Interviewer: The target is peptidyl-tRNA hydrolase from Agaricomycotina, possibly just one domain of it, and the binder is a nanobody, numbered sequentially along its chain.

Target: MQIVVRRDLLEAEGWGVGPLMAQVAHATAAVLHETKDAADTLAYMDDLKNMRKAVLQTTDEKSLRRLSELLLGASPSVPHHMWIEQPEDVPTCIALAPNRRDNRIKKALDKAGCRLWRG

Starting design: QVQLQESGGGLEQPGGSLRLSCATSGVISSFFSVGWYRQAPGKQRELVATFDRRGLELYADFVEGRFTISRDNAKNTVYLQMNGLRPEDTAVYYCHAVPRGYGVVAGNVYWGQGTQVTVSS

Modelled complex:
Amino acid sequence: MQIVVRRDLLEAEGWGVGPLMAQVAHATAAVLHETKDAADTLAYMDDLKNMRKAVLQTTDEKSLRRLSELLLGASPSVPHHMWIEQPEDVPTCIALAPNRRDNRIKKALDKAGCRLWRG
Amino acid sequence: QVQLQESGGGLEQPGGSLRLSCATSGVISSFFSVGWYRQAPGKQRELVATFDRRGLELYADFVEGRFTISRDNAKNTVYLQMNGLRPEDTAVYYCHAVPRGYGVVAGNVYWGQGTQVTVSS
């Protein structure tokens, strides 16, 4: 499953690594809960030793929201959860539900500038 | 259960104008964002414009300043003013609302039924 985190939270907004890890945990838990009856999620959760995650970065809120819009606009829509930190209403992280990374998902990630988290 | 009802679509000439309306059964300020998508035949649904409760407005690049999103909170209505219409703007336009909360999910997003906009000579 793919998880996308705003790099600017760390580098420009002064968030520590701990709060960023919490955003990842929030989005992951939320999407797994919301898709708990989906075949891909059931298969993913049933195989704990192969529960792979790709942690990706995107530049800022605008690019993160663009990713969600591309996923919502896909046919069919791509199940995901964009975590919105309260009370500030700040989007921080997207977790895609467990999936078989198809061309819709690859294109959406590319168009939103998502790449592997480094460093 | 949120209901979204679009209106204001129709047939227009290139260079013309239309104003789309989206009546919502919920309070607009209770959403994270409200906006418009469109879908032309054989194409993927694409964002046109949104606004969020912080006041940020987002437009697709193809809008090129021709469209303006707005709202009337007292009427729970969102508008899309479409000026300088082109044949490539021909599509079904959908109202779209994202609930406020801890997140946005594909299955927890509200869509209207759509209104047809046709731009032809």

How does the design sit?

Designer: Every structure and outcome here reflects a prediction model's view of the interface, with nothing measured in a lab. The nanobody's CDR2 and framework lie against the target helix carrying Glu61, Arg65 and Glu69. CDR2 also reaches the target's Asp89, while CDR3 forms backbone hydrogen bonds along the target strand from His81 to Ile84.

Interviewer: Is there any predicted binding penalty from Phe32→Leu in CDR1, with Thr50→Ser and Leu56→Ile in CDR2?

Designer: None; it's a large predicted bonus, and this becomes the working design. Leu32 keeps the phenylalanine's contact with the target's Ile84 but leaves Arg65 and Pro91. Positions 50 and 56 previously only grazed the helix; now Ser50 hydrogen-bonds to the target's Glu69, and the Ile56 backbone to Arg65. The nanobody shifts, bringing its Ser33 to Glu69 and its Tyr37 and His96 against Leu72. Better seating on the helix may explain the gain, though no single substitution can take credit.

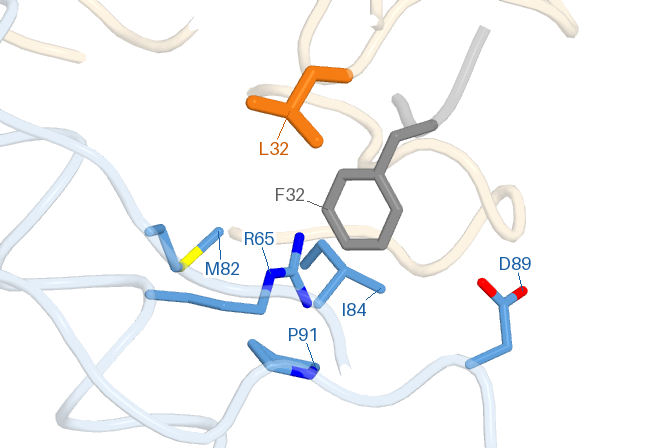
Phe32→Leu near the target's Arg65, Ile84 and Pro91, with the old side chain gray, the new one orange and target residues blue. Throughout, dashed lines are the polar contacts of just the one model drawn; some don't hold up in repeat predictions, and the text doesn't count them.

Interviewer: Is it correct to say that the Val105→Thr variant, in CDR3, outperforms the working design?

Designer: Incorrect; it is predicted to underperform. Valine rests against the target's Glu34, whereas threonine only brushes Glu34 and Thr35. The shapes are similar, so trading a methyl for a hydroxyl probably costs nonpolar contact without earning a hydrogen bond.

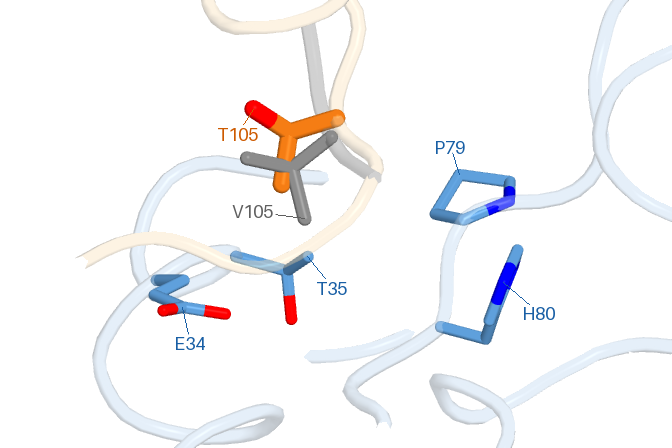
Val105→Thr beside the target's Glu34, Thr35 and Pro79.

Interviewer: Does Ser33→Asp with Ile56→Glu improve binding, or is it a liability?

Designer: It's a large predicted liability. Position 33 loses its hydrogen bond to the target's Glu69, position 56 its backbone bond to Arg65, and neither acid finds a steady partner. Aspartate would plausibly repel Glu69, but either substitution could be responsible.

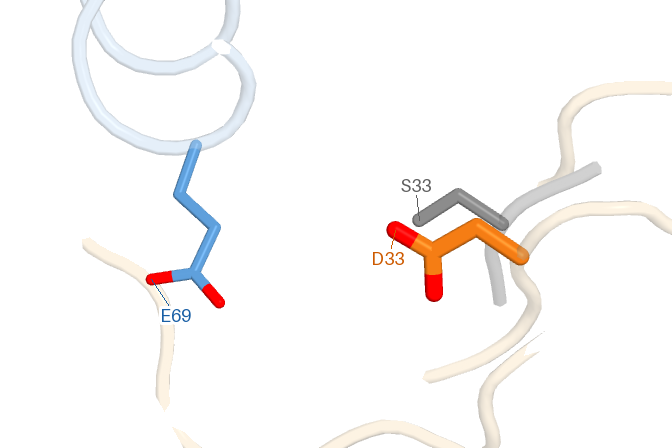
Ser33→Asp beside the target's Glu69.

Interviewer: Is binding diminished in the Arg53→Asn variant, in CDR2?

Designer: Yes, the prediction has it diminished. Asparagine replaces a salt bridge to the target's Asp89 with hydrogen bonds to Asp89 and Arg65, and touches Ile84. But the nanobody's Ser33, Tyr37 and Ser50 lose their hydrogen bonds to Glu69, which seems to outweigh the local gains.

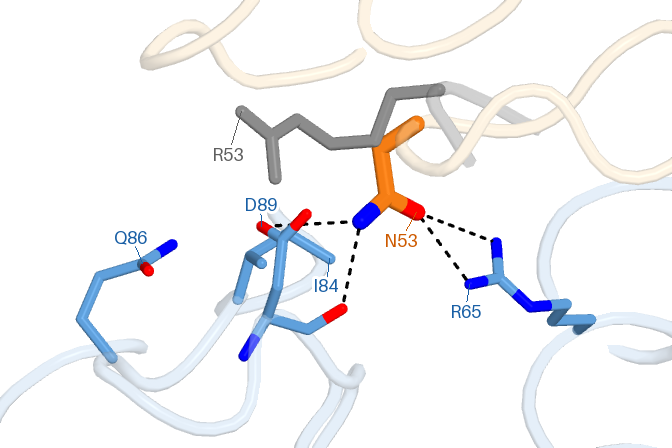
Arg53→Asn among the target's Arg65, Ile84 and Asp89.

Interviewer: Categorise Ser50→Lys with CDR3's Val104→Leu: affinity-enhancing, affinity-reducing or affinity-neutral.

Designer: Strongly affinity-reducing, as predicted. The model can't place this variant reliably, so its contacts are unknown. In the working design, Ser50 bonds to the target's Glu69, while Val104 nestles against Leu72 and His80 and pairs backbones with His80. Both replacements are larger, so crowding is possible.

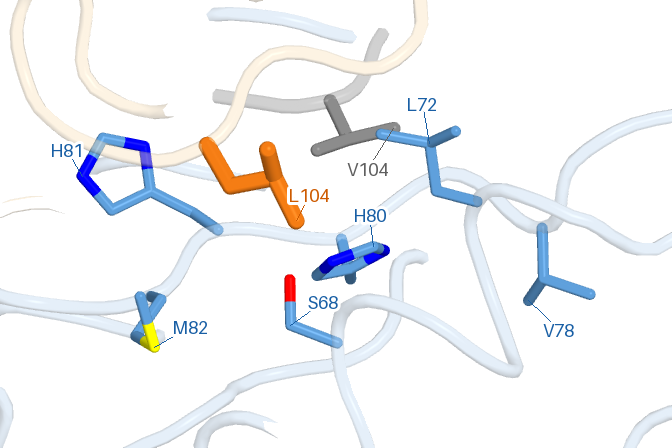
Val104→Leu laid onto the earlier design's pose, near the target's Leu72, His80 and Met82.

Interviewer: Is it true that Ser50→Lys, this time with Val98→Trp and Tyr102→Ser in CDR3, would leave binding unaffected?

Designer: No, predicted binding drops sharply, again without a dependable placement. Before the change, Val98 skims the target's Leu72 and Tyr102 leans on Glu34. Lys50 is common to this variant and the previous one, which makes it a suspect, but it isn't isolated.

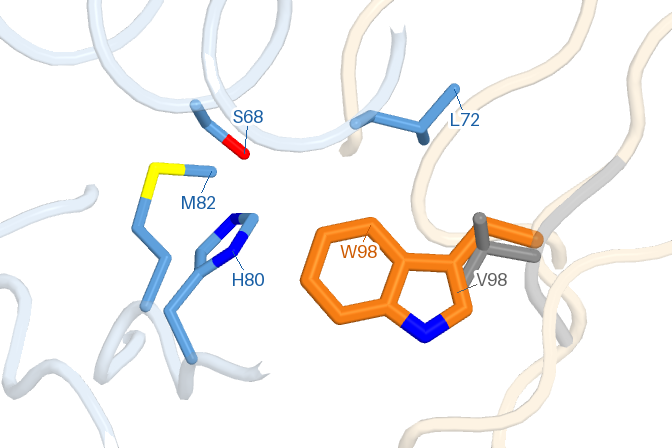
Val98→Trp laid onto the earlier design's pose, near the target's Ser68, Leu72 and Met82.

Interviewer: Any penalty from Arg54→Lys in CDR2, with His96→Asp and Val104→Gly in CDR3?

Designer: Yes, a large predicted penalty, and the binding arrangement is uncertain. Arg54 normally forms a salt bridge with the target's Glu61, while His96 and Val104 cover Leu72. An acid and a glycine would be poor cover for a hydrophobic residue, though the three effects can't be separated.

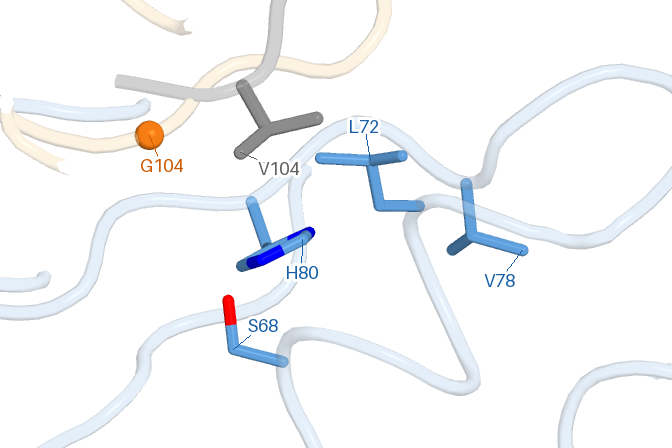
Val104→Gly laid onto the earlier design's pose, near the target's Leu72 and His80.

Interviewer: Does the Leu58→Val variant, in CDR2, outperform the working design?

Designer: No, it is predicted to fall far short. Leucine lies against the target's Lys62 and Arg65, whose long stems offer nonpolar surface. The shorter valine scarcely reaches Arg65 and Glu69. The framework gains contact with the target's Gly73, but the nanobody's Ser33, Tyr37 and Ser50 let go of Glu69, suggesting that leucine's reach helps seat the whole face.

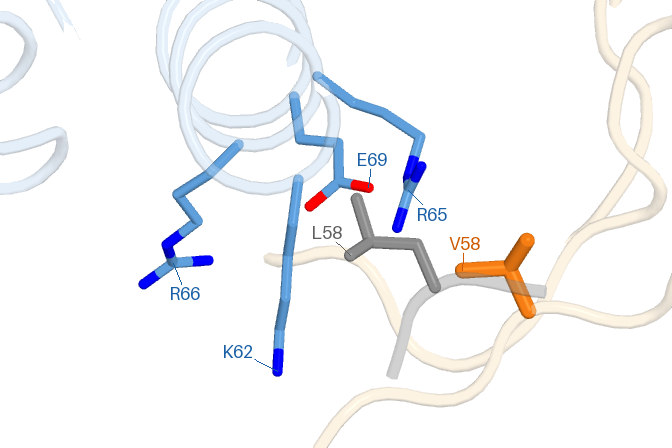
Leu58→Val beside the target's Lys62, Arg65 and Glu69.

Interviewer: Is Arg53→Tyr with CDR3's Val109→Ile an improvement or a liability?

Designer: It improves predicted binding, and both substitutions enter the working design. Tyrosine gives up the salt bridge to the target's Asp89, but lies against Ile84 and Asp89 and hydrogen-bonds to the Asp89 backbone. The nanobody's Arg100 takes over the bridge. Ile109 lightly touches the target's Leu72 and Ser77, where valine had no steady contact. Added packing with the charge pairing preserved could explain the pair's gain.

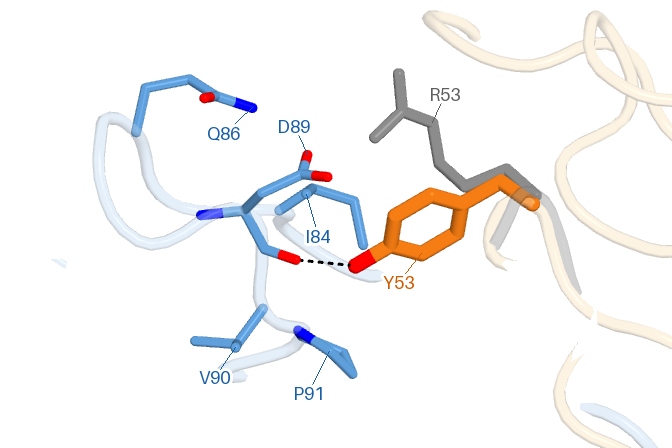
Arg53→Tyr beside the target's Ile84, Asp89 and Pro91.

Interviewer: Is binding diminished in the Tyr102→Gly variant?

Designer: No; it is predicted to be enhanced, so glycine is carried forward. Both residues make only glancing contact with the target's Glu34 and His81, so contacts don't explain it. Perhaps glycine lets CDR3 bend more comfortably.

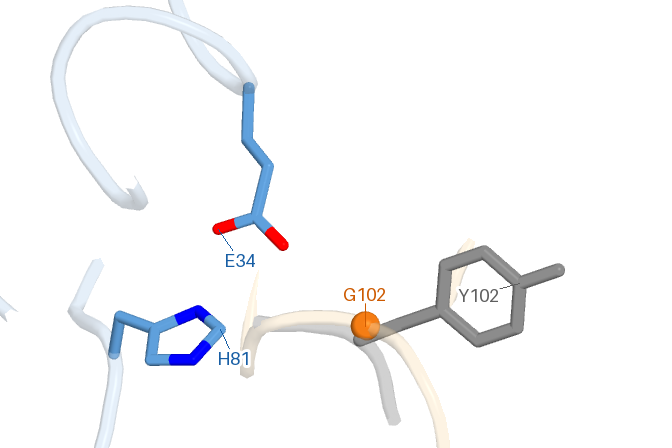
Tyr102→Gly near the target's Glu34 and His81.

Interviewer: How would you categorise the effect on affinity of CDR2's Glu57→Pro with Gly102→Tyr and Ile109→His?

Designer: Strongly affinity-reducing in the model. Positions 57 and 102 stay marginal to the interface. Ile109, by now settled against the target's Leu72, gives way to a histidine that just grazes Ser77, and the nanobody's Ser33 and Tyr37 lose hydrogen bonds to Glu69. Restoring tyrosine undoes a favorable change, but the other substitutions may contribute too.

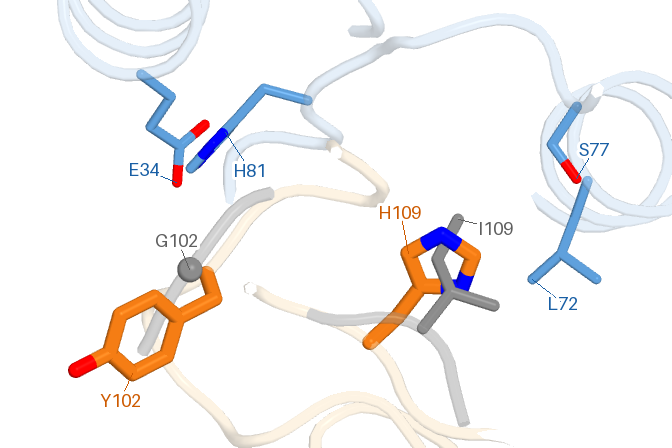
Gly102→Tyr and Ile109→His with the target's Glu34, Leu72, Ser77 and His81.

Interviewer: Would Arg54→Asn leave binding unaffected?

Designer: No, binding is expected to drop. The short, neutral asparagine loses the salt bridge to the target's Glu61 and only brushes Asp89. Arginine sits near the like-charged target Arg65, but the bridge is apparently worth that cost, and new hydrogen bonds from the nanobody's Arg45 and Ser50 don't compensate.

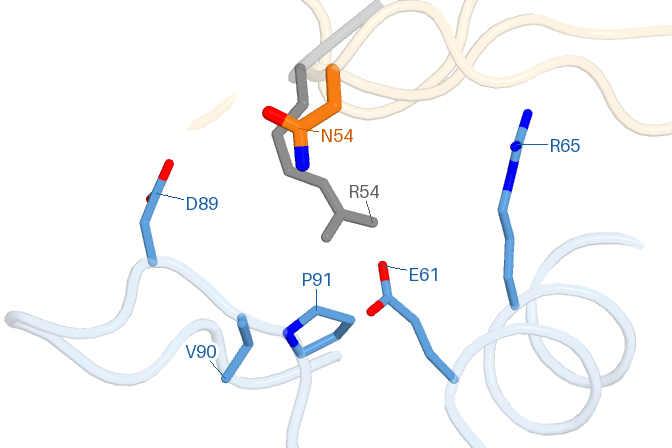
Arg54→Asn near the target's Glu61, Arg65 and Asp89.

Interviewer: Any binding penalty from Val104→Trp?

Designer: Yes, the model gives it a heavy one. Tryptophan keeps valine's contacts with the target's Leu72 and His80, including the backbone pairing, while the neighbouring Val105 comes away from the target's Pro79. That hardly explains so large a drop; the bulky ring may strain the loop's fit.

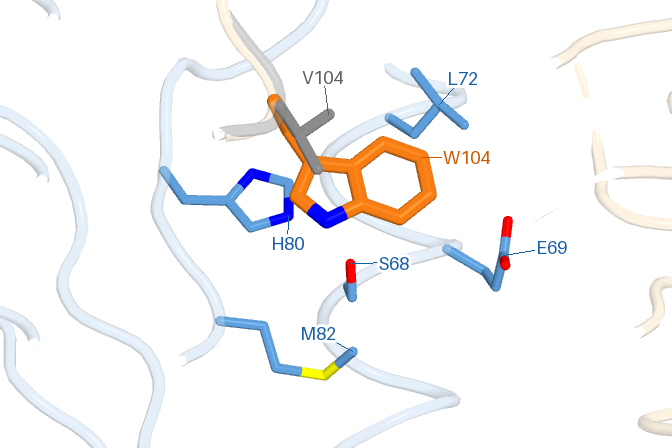
Val104→Trp among the target's Ser68, Leu72, His80 and Met82.

Interviewer: Is it correct that the Ser50→Arg variant outperforms the working design?

Designer: Incorrect; it is predicted to do far worse, and no trustworthy arrangement emerges. Replacing serine's hydrogen bond to the target's Glu69 with a salt bridge sounds attractive, but there is probably no room for a long side chain. That would also fit both Lys50 variants.

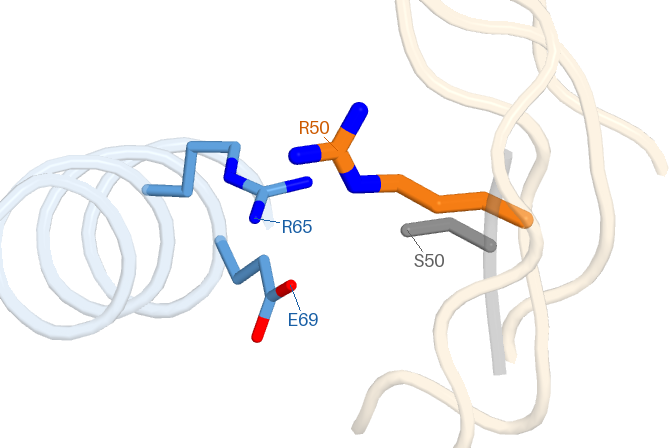
Ser50→Arg beside the target's Arg65 and Glu69.

Interviewer: Does Tyr53→Asn with Val104→Leu improve binding, or is it a liability?

Designer: It's a predicted liability. Asn53 hydrogen-bonds to the target's Arg65 and Asp89 but lacks tyrosine's contact with Ile84, and the nanobody's Ser33 and Tyr37 lose their bonds to Glu69. Leu104 preserves valine's contacts. The pattern echoes the earlier Asn53 variant, though leucine isn't cleared.

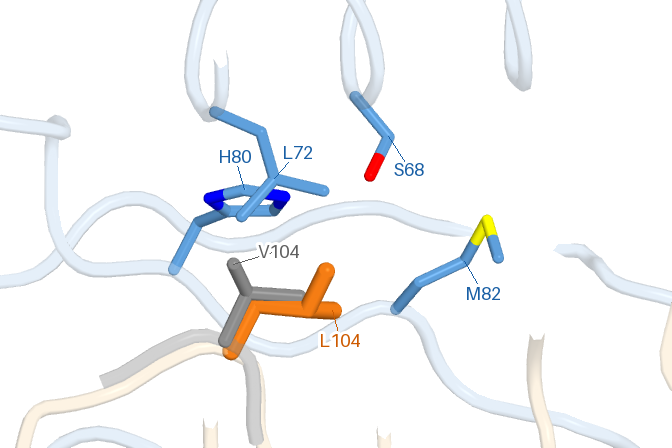
Val104→Leu near the target's Leu72, His80 and Met82.

Interviewer: Is binding diminished with Tyr53→Lys, Leu58→His and His96→Tyr?

Designer: Yes, greatly diminished in the prediction. Lys53 retains only faint contact with the target's Ile84 and Asp89, His58 keeps Arg65 but loses Lys62, and Tyr96 leaves Leu72. Hydrogen bonds to Glu69 go as well. With so much loosening at once, blame can't be assigned.

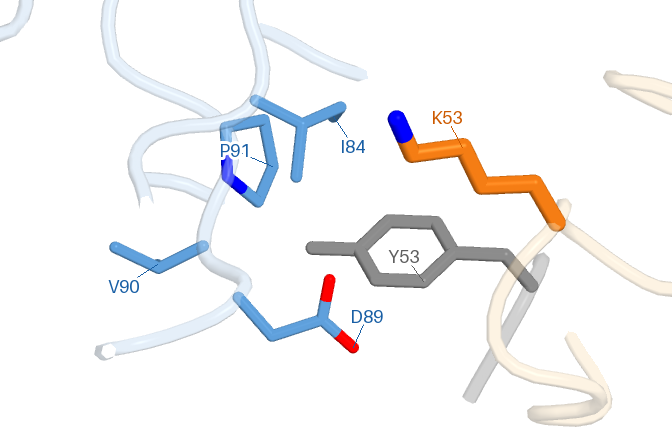
Tyr53→Lys beside the target's Ile84 and Asp89.

Interviewer: Categorise Leu58→Tyr by its effect on affinity.

Designer: Affinity-reducing, by prediction. Tyrosine still meets the target's Arg65 but loses Lys62, and the nanobody's Ser33, Tyr37 and Ser50 again release Glu69. Since smaller valine and larger tyrosine both fall short, leucine's particular shape seems to matter.

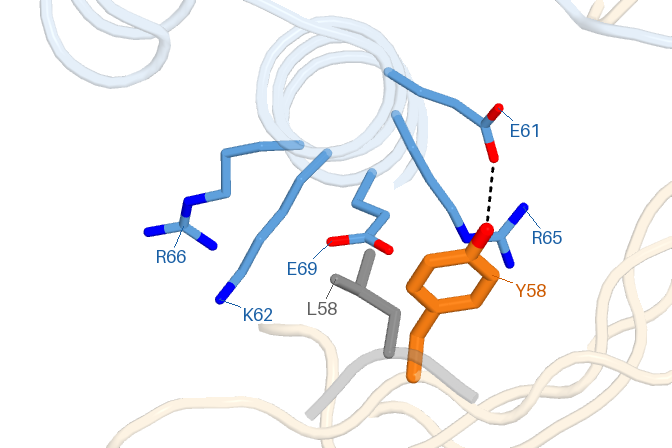
Leu58→Tyr beside the target's Lys62, Arg65 and Glu69.

Interviewer: Is it true that Ser33→Arg with CDR2's Asp52→Leu would leave binding unaffected?

Designer: No, computed binding falls steeply. Arg33 turns serine's hydrogen bond with the target's Glu69 into a salt bridge and reaches Leu72. Leu52 still touches Arg65 but forfeits aspartate's salt bridge to it. The nanobody's Tyr37 and Ser50 lose bonds to Glu69, and Tyr53 moves toward Glu61 and Met82. The new bridge seems not to repay the disruption, whichever substitution causes it.

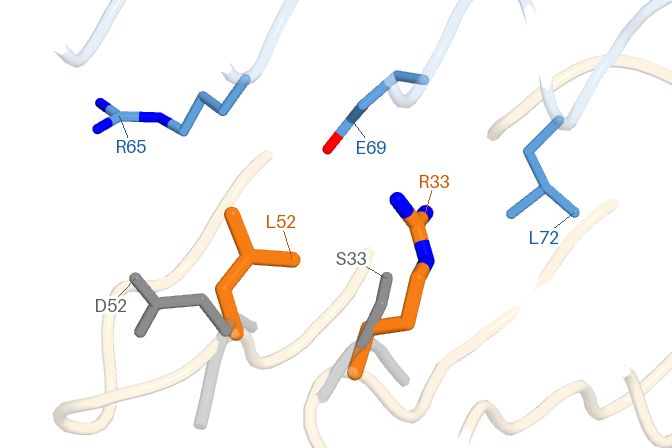
Ser33→Arg and Asp52→Leu with the target's Arg65, Glu69 and Leu72.

Interviewer: Which design comes out best overall?

Designer: The one carrying Phe32→Leu, Thr50→Ser, Arg53→Tyr, Leu56→Ile, Tyr102→Gly and Val109→Ile. It is predicted to bind far better than the start, with a confidently modelled interface.

Final design: QVQLQESGGGLEQPGGSLRLSCATSGVISSFLSVGWYRQAPGKQRELVASFDYRGIELYADFVEGRFTISRDNAKNTVYLQMNGLRPEDTAVYYCHAVPRGGGVVAGNIYWGQGTQVTVSS

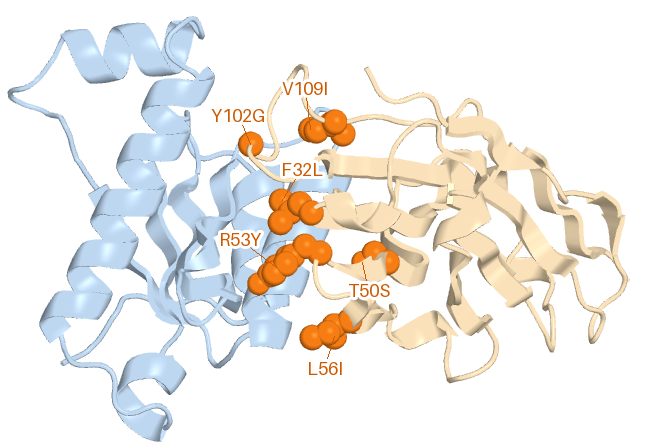
The whole final complex, with the target pale blue, the binder pale orange and side chains that differ from the start as orange spheres.

Interviewer: So what does this target want from a binder?

Designer: The predictions favor neutral hydrogen-bond donors around the target's Glu69: the nanobody's Ser33, Tyr37 and Ser50. Losing those bonds accompanies many of the weaker variants. Along the same helix, they favor Leu58 against the target's Lys62 and Arg65, with complementary charges: the nanobody's Asp52 for Arg65, and its Arg54 for Glu61.

The best design covers the target's Leu72 with Tyr37, His96, Val104, Ile109 and Trp111, and meets Ile84 and Asp89 with aromatic Tyr53, while Arg100 balances Asp89's charge. In CDR3, the predictions prefer glycine to tyrosine at 102, and compact nonpolar side chains at 104 and 105.

They argue against long basic residues at 50, asparagine at 53 or 54, a shorter or aromatic residue at 58, tryptophan at 104 and threonine at 105. Above all, they discourage gaining a local contact at the expense of the hydrogen bonds around the target's Glu69.